User: The target is the CRISPR-associated protein Cse2.

Target sequence: MEGKRNLLFSSDPKARQVLYEWWSGLDMSRGDRAALRHCHDVNEVVFTPSFHRLRKDLLGEFYVNPESLAAVAGVLSHVKNNDTGSDFAVQMATPSSGSSNARVSGLRFRRLLIIEDRRELFTSMIRTVRLLDGTANIFDLAYSIYWWNEFTKKRWASDYYTKSPTEN

Starting minibinder sequence: LTPAQEQHQADIQELMRRTLKLYNKAMRQFRAARGGSEEAIMAGQLAAFYARIYELLEEELARV

Co-folded model of the target and the binder:
């Protein structure tokens, strides 16, 4: 082992710093955000310069799975506003102003929880970010996409059903 | 049912089928694991998670 650690976007200060600087910088250069937003899957993301900058900045300290990181980069290119006030599943469950219903319906949410395939995860997360008007906690969203496993699904379910006014 | 209601019903049924498949996979992991092991406990909790999702989908289907 080369002294590297797992990539924990939600809690690791260095991983958070690298992610935030990268995401913030997408609007500062050369159509980087647009190139990512045009990708239909993770295989296309790995050909973008912005993905390789993110990967390069992480490789010194972190074990990096390119497919998982590509999914993070592609989805986060659709986030316009970083909201760290709550985690992503809580954001999905929170009604917009003037509504008594969760912004992401219970049926849509249950569809997310049963995703196993990386391609379906990629497209579904982009769609979900759009349902939230491009607003997300980028740290929790990146962590959740990178580590899309049973632990994450259970945490999302707990957060969503605790917060949702219509899914008790 | 209207065509929109029929599509909604079919969507729920498809999600139920996918959820049942995940439940069955978790149950196979549970049965393969040594009783009382952490692996068995986690697999059983996962099966219960998908069983609950399946129940919620059944309730949704009943409202179509």
């Amino acid at each position: 082992m080369e002294g590297k650690r797992n990539l924990l976007f939600s809690s690791d200060p260095k991983a958070r710093q690298v992610l935030y600087e990268w995401w913030s910088g997408l609007d500062m250069s050369r159509g980087d955000r647009a190139a990512l937003r045009h990708c239909h899957d993770v295989n296309e993301v790995v050909f973008t310069p912005s993905f390789h900058r993110l990967r390069k900045d992480l490789l010194g300290e972190f074990y990096v799975n390119p497919e998982s990181l590509a999914a993070v980069a592609g989805v986060l290119s659709h986030v316009k506003n970083n909201d760290t006030g709550s985690d992503f599943a809580v954001q999905m469950a929170t009604p917009s102003s003037g509504s008594s219903n969760a912004r992401v319906s219970g049926l849509r949410f249950r569809r997310l929880l049963i995703i196993e395939d990386r391609r379906e995860l990629f497209t579904s997360m982009i769609r979900t970010v759009r349902l939230l008007d491009g607003t997300a906690n980028i740290f929790d969203l990146a962590y959740s996409i990178y580590w899309w496993n049973e632990f994450t699904k259970k945490r999302w379910a707990s957060d969503y059903y605790t917060k949702s006014p219509t899914e008790n | 049912l209207t065509p929109a209601q029929e599509q909604h019903q079919a969507d729920i049924q498809e999600l139920m089928r996918r959820t049942l498949k995940l439940y069955n996979k978790a149950m196979r992991q549970f049965r393969a694991a040594r009783g009382g092991s952490e692996e068995a406990i986690m697999a059983g909790q996962l099966a219960a998670f998908y069983a609950r999702i399946y129940e919620l989908l059944e309730e949704e289907l009943a409202r179509v």

Expert: None of these binders has been made or tested, so every structure and binding effect is a prediction.

User: What does R18I, in the binder's first helix, do?

Expert: R18I scores far below the starting design. Binder Arg18 lies against target Ile114 and forms a salt bridge with target Glu120, despite the nearby positive charge of target Arg111. With isoleucine, no reliable complex is predicted, plausibly because the salt bridge is lost.

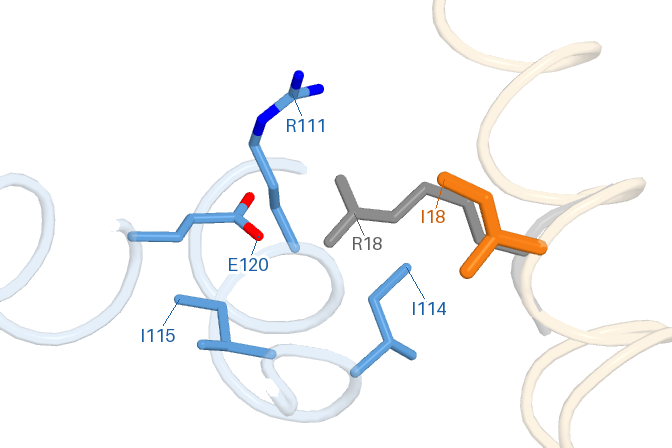
R18I overlaid on the earlier pose, with the old side chain gray, the new one orange, and target Arg111, Ile114, Ile115 and Glu120 blue. Dashes in these pictures mark polar contacts in a single prediction; only those that persist from model to model count as bonds in the text.

User: And R18Y at the same position?

Expert: Predicted affinity is far lower than for the starting design, and the binder's placement is uncertain. Tyrosine offers a broad ring and a hydroxyl, but like isoleucine it has no charge to pair with target Glu120. Both results suggest that hydrophobic contact alone is not enough here.

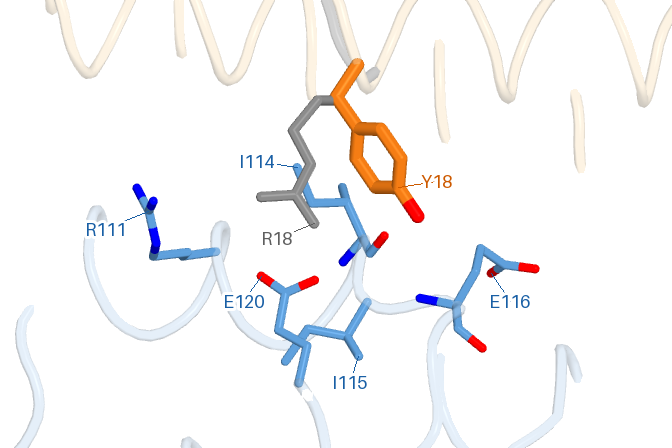
R18Y overlaid on the earlier pose, with target Arg111, Ile114, Ile115, Glu116 and Glu120.

User: How does L22V fare, a turn further along?

Expert: L22V is a much poorer predicted binder than the starting design. Binder Leu22 rests against target Ile114 and Glu116. Valine is shorter and may not reach them, though this design has no dependable pose to confirm that.

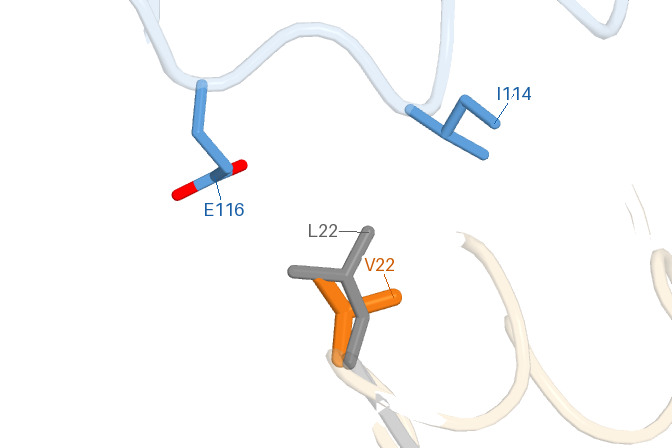
L22V overlaid on the earlier pose, beside target Ile114 and Glu116.

User: What about H8M, early in the first helix?

Expert: Predicted affinity decreases sharply. Binder His8 only grazes target Leu107, yet with methionine the binder cannot be placed reliably. That light contact does not explain so large a loss.

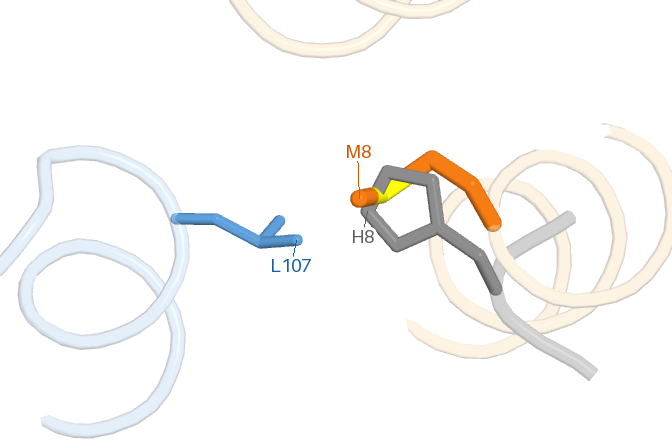
H8M beside target Leu107.

User: What happens with E14W?

Expert: E14W scores far below the starting design. Binder Glu14, in the first helix, has no lasting contact with the target, and the tryptophan design yields no trustworthy complex. The replacement trades a charge for a bulky ring, but the contacts leave the result unexplained.

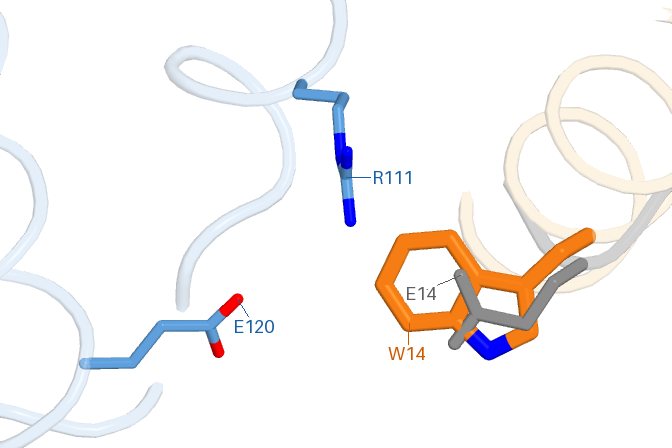
E14W with target Arg111 and Glu120.

User: In the second helix, what does L56F do?

Expert: Predicted affinity is much lower, so the starting design remains the running best. Binder Leu56 nestles against target Arg110 and Tyr161, while the phenylalanine design has no well-defined pose. Both side chains are hydrophobic, so the larger, rigid ring may simply be a poor fit.

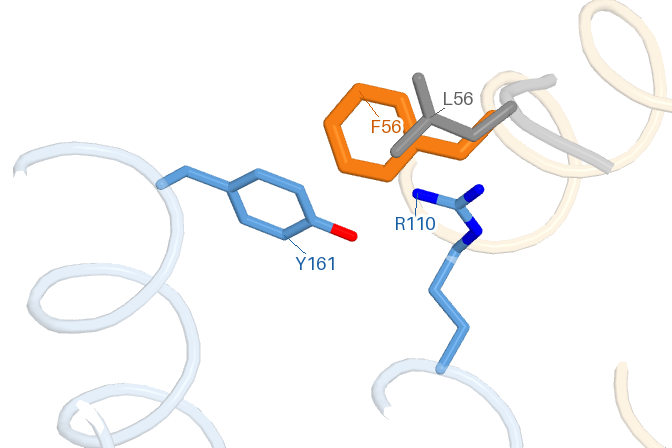
L56F with target Arg110 and Tyr161.

User: How does Q45S compare?

Expert: Q45S scores above the starting design and becomes the running best. Binder Gln45, in the second helix, hydrogen-bonds to target Lys154, and serine keeps that bond with a shorter side chain. Binder Ile53 also gains contact with target Leu113 and Ile114. The helix may settle more snugly, and serine has less flexibility to give up on binding.

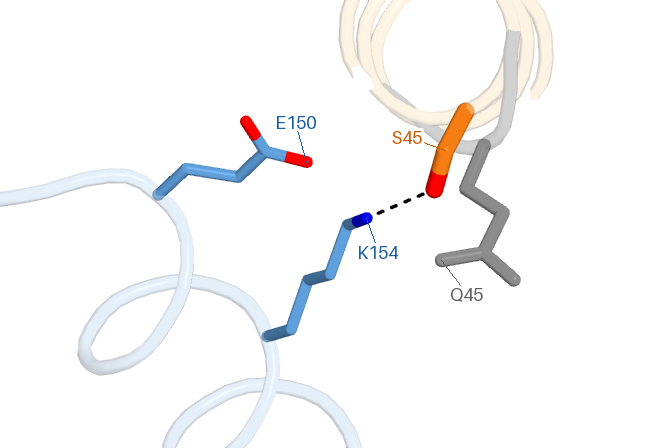
Q45S with target Glu150 and Lys154.

User: With Ser45 in place, what does L22F do?

Expert: Predicted affinity decreases greatly. Leucine at binder position 22 meets target Ile114 and Glu116, but phenylalanine leaves the binding arrangement unresolved. Since the smaller valine also loses heavily, this spot seems to need leucine's particular size and shape.

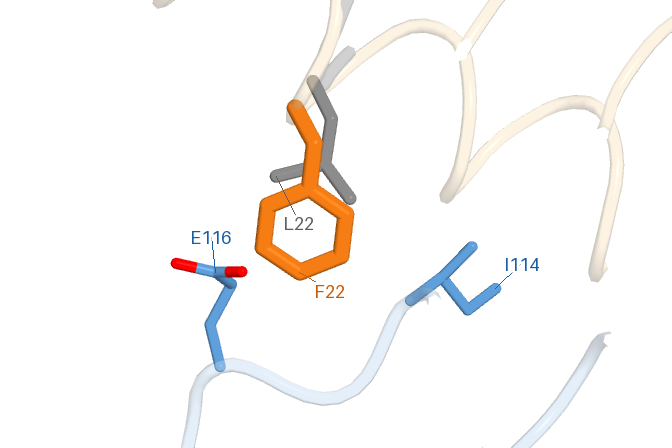
L22F overlaid on the earlier pose, beside target Ile114 and Glu116.

User: And E60W, near the end of the second helix?

Expert: This design is a far poorer predicted binder than the running best. Binder Glu60 forms a salt bridge with target Arg110, and no convincing complex emerges with tryptophan. An aromatic ring can stack on arginine, but here that apparently cannot substitute for the charge pair.

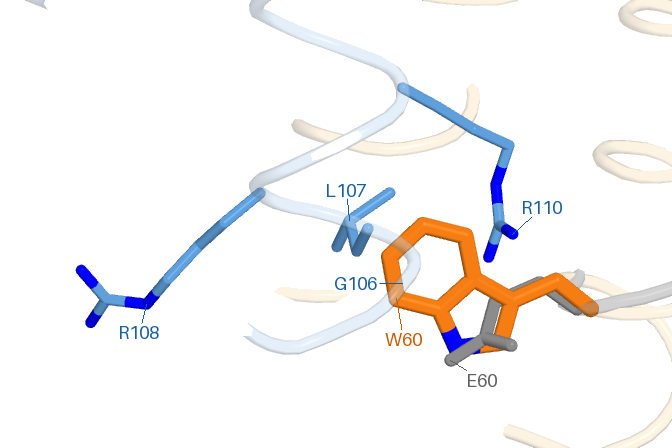
E60W overlaid on the earlier pose, with target Gly106, Leu107, Arg108 and Arg110.

User: What is the effect of F49L?

Expert: F49L scores far below the running best. Binder Phe49 projects from the second helix to touch target Leu113, Lys153, Lys154 and Ala157. Lysines have long hydrocarbon stems, so this patch is more hydrophobic than its charges imply. The leucine design has no reliable pose, perhaps because a smaller, branched side chain cannot cover the patch as the ring does.

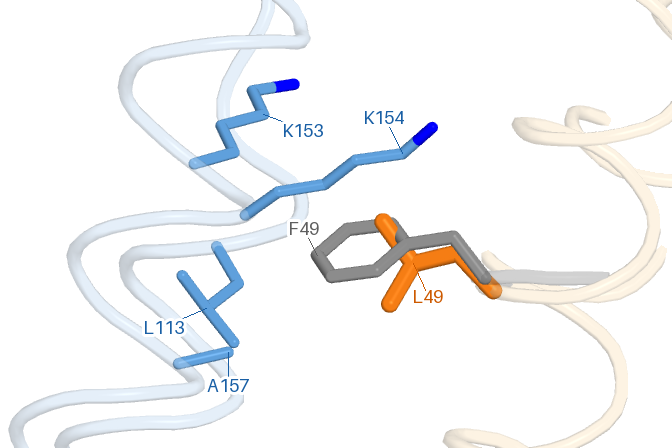
F49L overlaid on the earlier pose, with target Leu113, Lys153, Lys154 and Ala157.

User: Back in the first helix, how does L15A do?

Expert: Its predicted affinity is lower than that of the running best. Binder Leu15 sits against target Leu107, Arg111 and Ile114, whereas alanine only brushes the latter two. Binder Asp11 gains a salt bridge with target Arg111, but this seems too little to repay the lost packing.

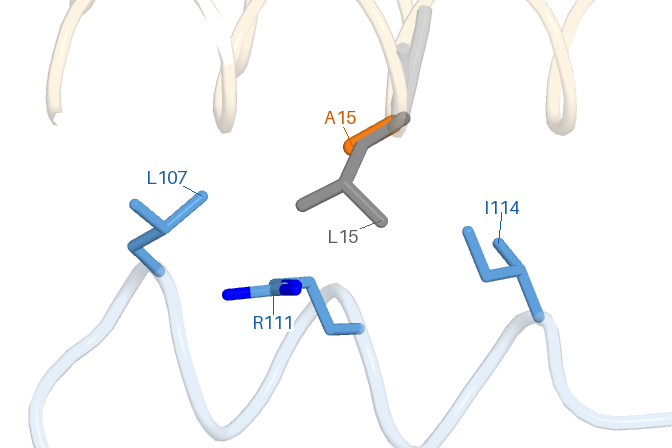
L15A with target Leu107, Arg111 and Ile114.

User: What does S45E change?

Expert: Predicted affinity is about the same, and the running best keeps Ser45. The hydrogen bond to target Lys154 becomes a salt bridge. The added attraction may be offset by the cost of ordering a longer side chain and stripping water from its charge. That attraction could also be why glutamate matches serine while the similarly sized, neutral glutamine falls short.

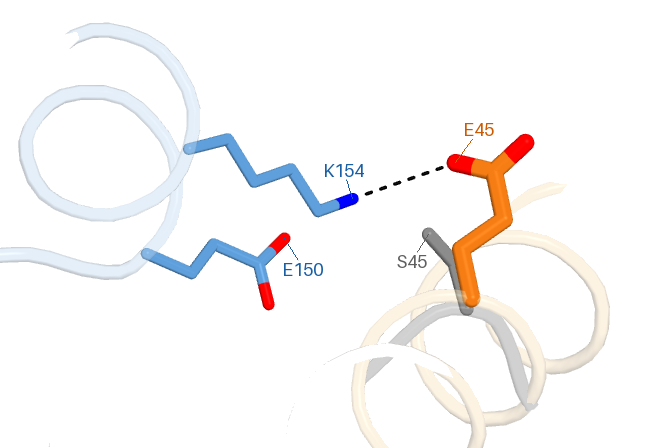
S45E with target Glu150 and Lys154.

User: How about L15V?

Expert: Predicted affinity increases, and L15V joins Q45S in the running best. Binder Val15 stays against target Leu107 and Arg111, though its contact with target Ile114 is less steady than leucine's. Binder Phe49 loses touch with target Leu113, and binder Ile53 with target Ile114, so the contacts do not account for the gain. Given the alanine result, an intermediate size may fit best.

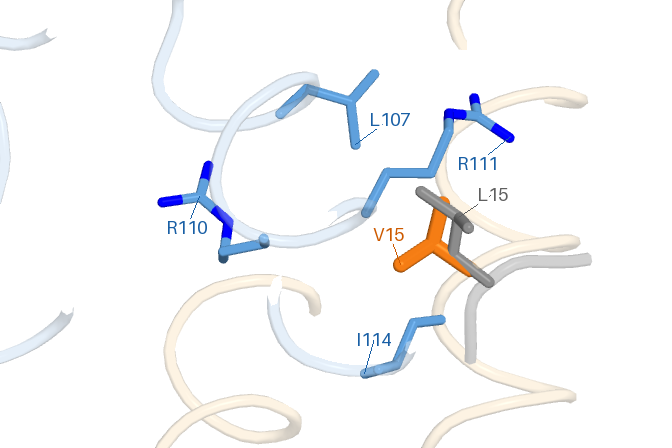
L15V with target Leu107, Arg110, Arg111 and Ile114.

User: What does L57D do in the second helix?

Expert: L57D gives a better predicted binder and is carried forward. Binder Leu57 leans on target Arg110, and aspartate keeps that contact while adding a salt bridge. Binder Glu60, which pairs with the same arginine, now lies near the like-charged target Glu167. The new attraction probably outweighs any repulsion there.

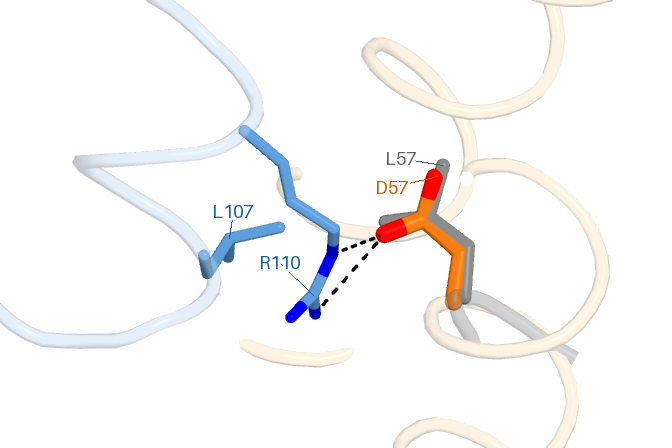
L57D with target Leu107 and Arg110.

User: And F49N on that design?

Expert: Predicted affinity is far lower. In the running best, binder Phe49 covers target Lys153, Lys154 and Ala157, but asparagine reaches only Lys154. A small polar amide is a poor match for that hydrocarbon surface. Together with F49L, this points to a need for a broad hydrophobic ring.

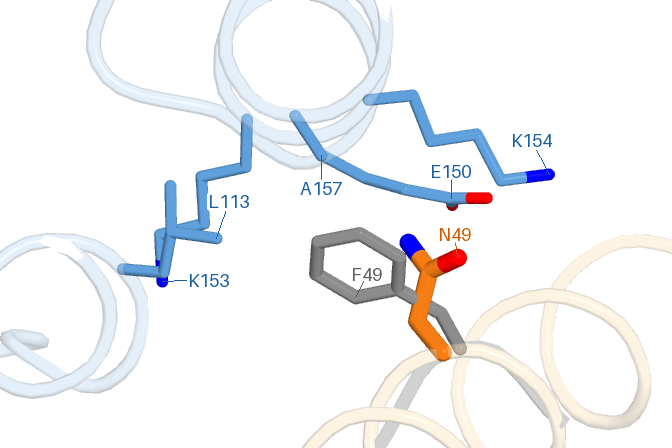
F49N with target Leu113, Glu150, Lys153, Lys154 and Ala157.

User: How does Q9R fare?

Expert: Q9R scores about level with the running best and is not kept. Neither glutamine nor arginine at this first-helix position holds a contact with the target, which fits the neutral result. Binder Glu60 is no longer close to target Glu167, with no evident benefit.

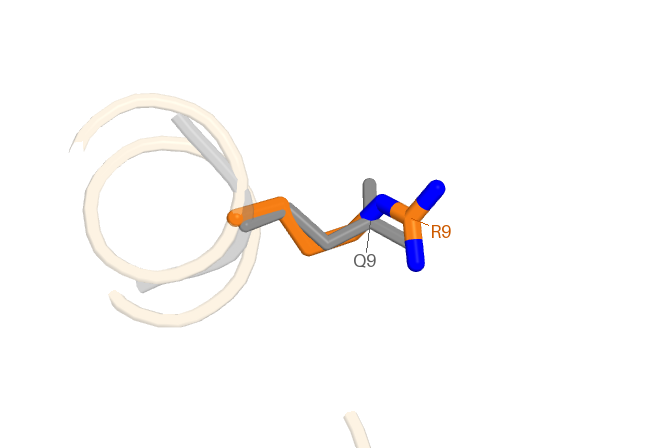
Q9R, with no target residue near enough to be drawn.

User: What about I53L?

Expert: Predicted affinity is essentially unchanged, so Ile53 stays. Either side chain reaches from the binder's second helix to target Arg110 and Leu113, although with leucine, binder Tyr50 loses its contact with target Ile114. The two are equally large and similarly hydrophobic, and the site appears to accept either branching pattern.

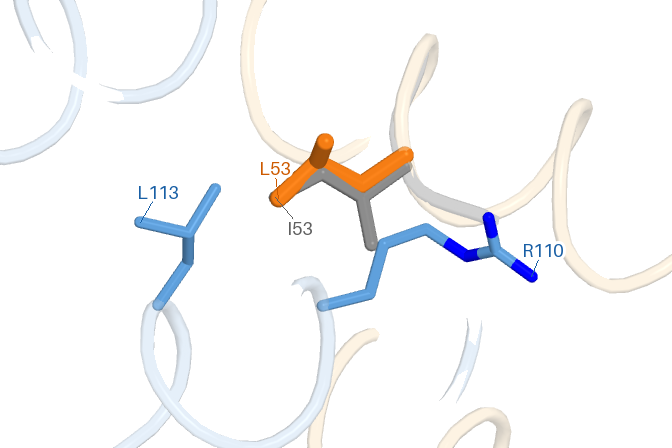
I53L with target Arg110 and Leu113.

User: Which design is best overall?

Expert: It is the design combining Q45S, L15V and L57D. Its predicted affinity is far higher than that of the starting design, and its interface is modelled with confidence.

Its sequence is: LTPAQEQHQADIQEVMRRTLKLYNKAMRQFRAARGGSEEAIMAGSLAAFYARIYELDEEELARV

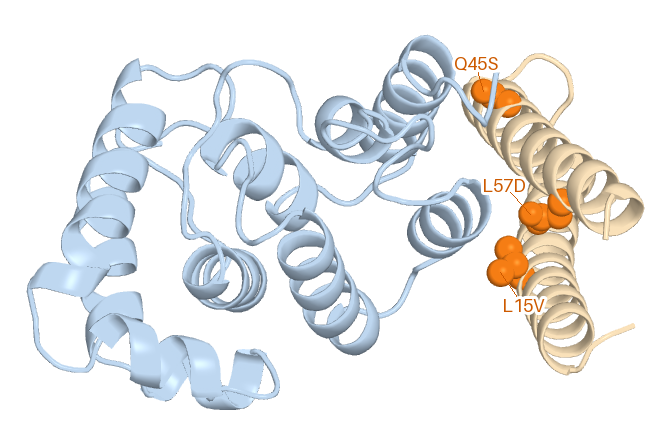
The whole final complex, with the target pale blue, the binder pale orange and the side chains that differ from the start as orange spheres.

User: What does this target want from a binder?

Expert: The predictions favor closely fitted hydrophobic side chains flanked by charge pairs. On the binder's first helix, Ile12, Val15, Thr19 and Leu22 line the surface around target Leu107 and Ile114, with Val15 touching both in the final model. Valine is preferred to leucine or alanine at 15, leucine to valine or phenylalanine at 22, and arginine at 18 supplies the partner for target Glu120.

On the second helix, they favor the ring of Phe49 against target Lys153, Lys154 and Ala157, and serine or glutamate at 45 to engage target Lys154. Binder Tyr50 adds a hydrogen bond to target Lys153, though no replacement tests its worth. Target Arg110 is best met by both kinds of chemistry: isoleucine or leucine at binder position 53 and leucine at 56 for packing, with binder Asp57 and Glu60 for its charge.

The predictions argue against removing the binder's salt bridges at 18 and 60, giving up the ring at 49, or putting phenylalanine at 22 or 56. They also disfavor H8M and E14W, so a position with little target contact is not necessarily free to change.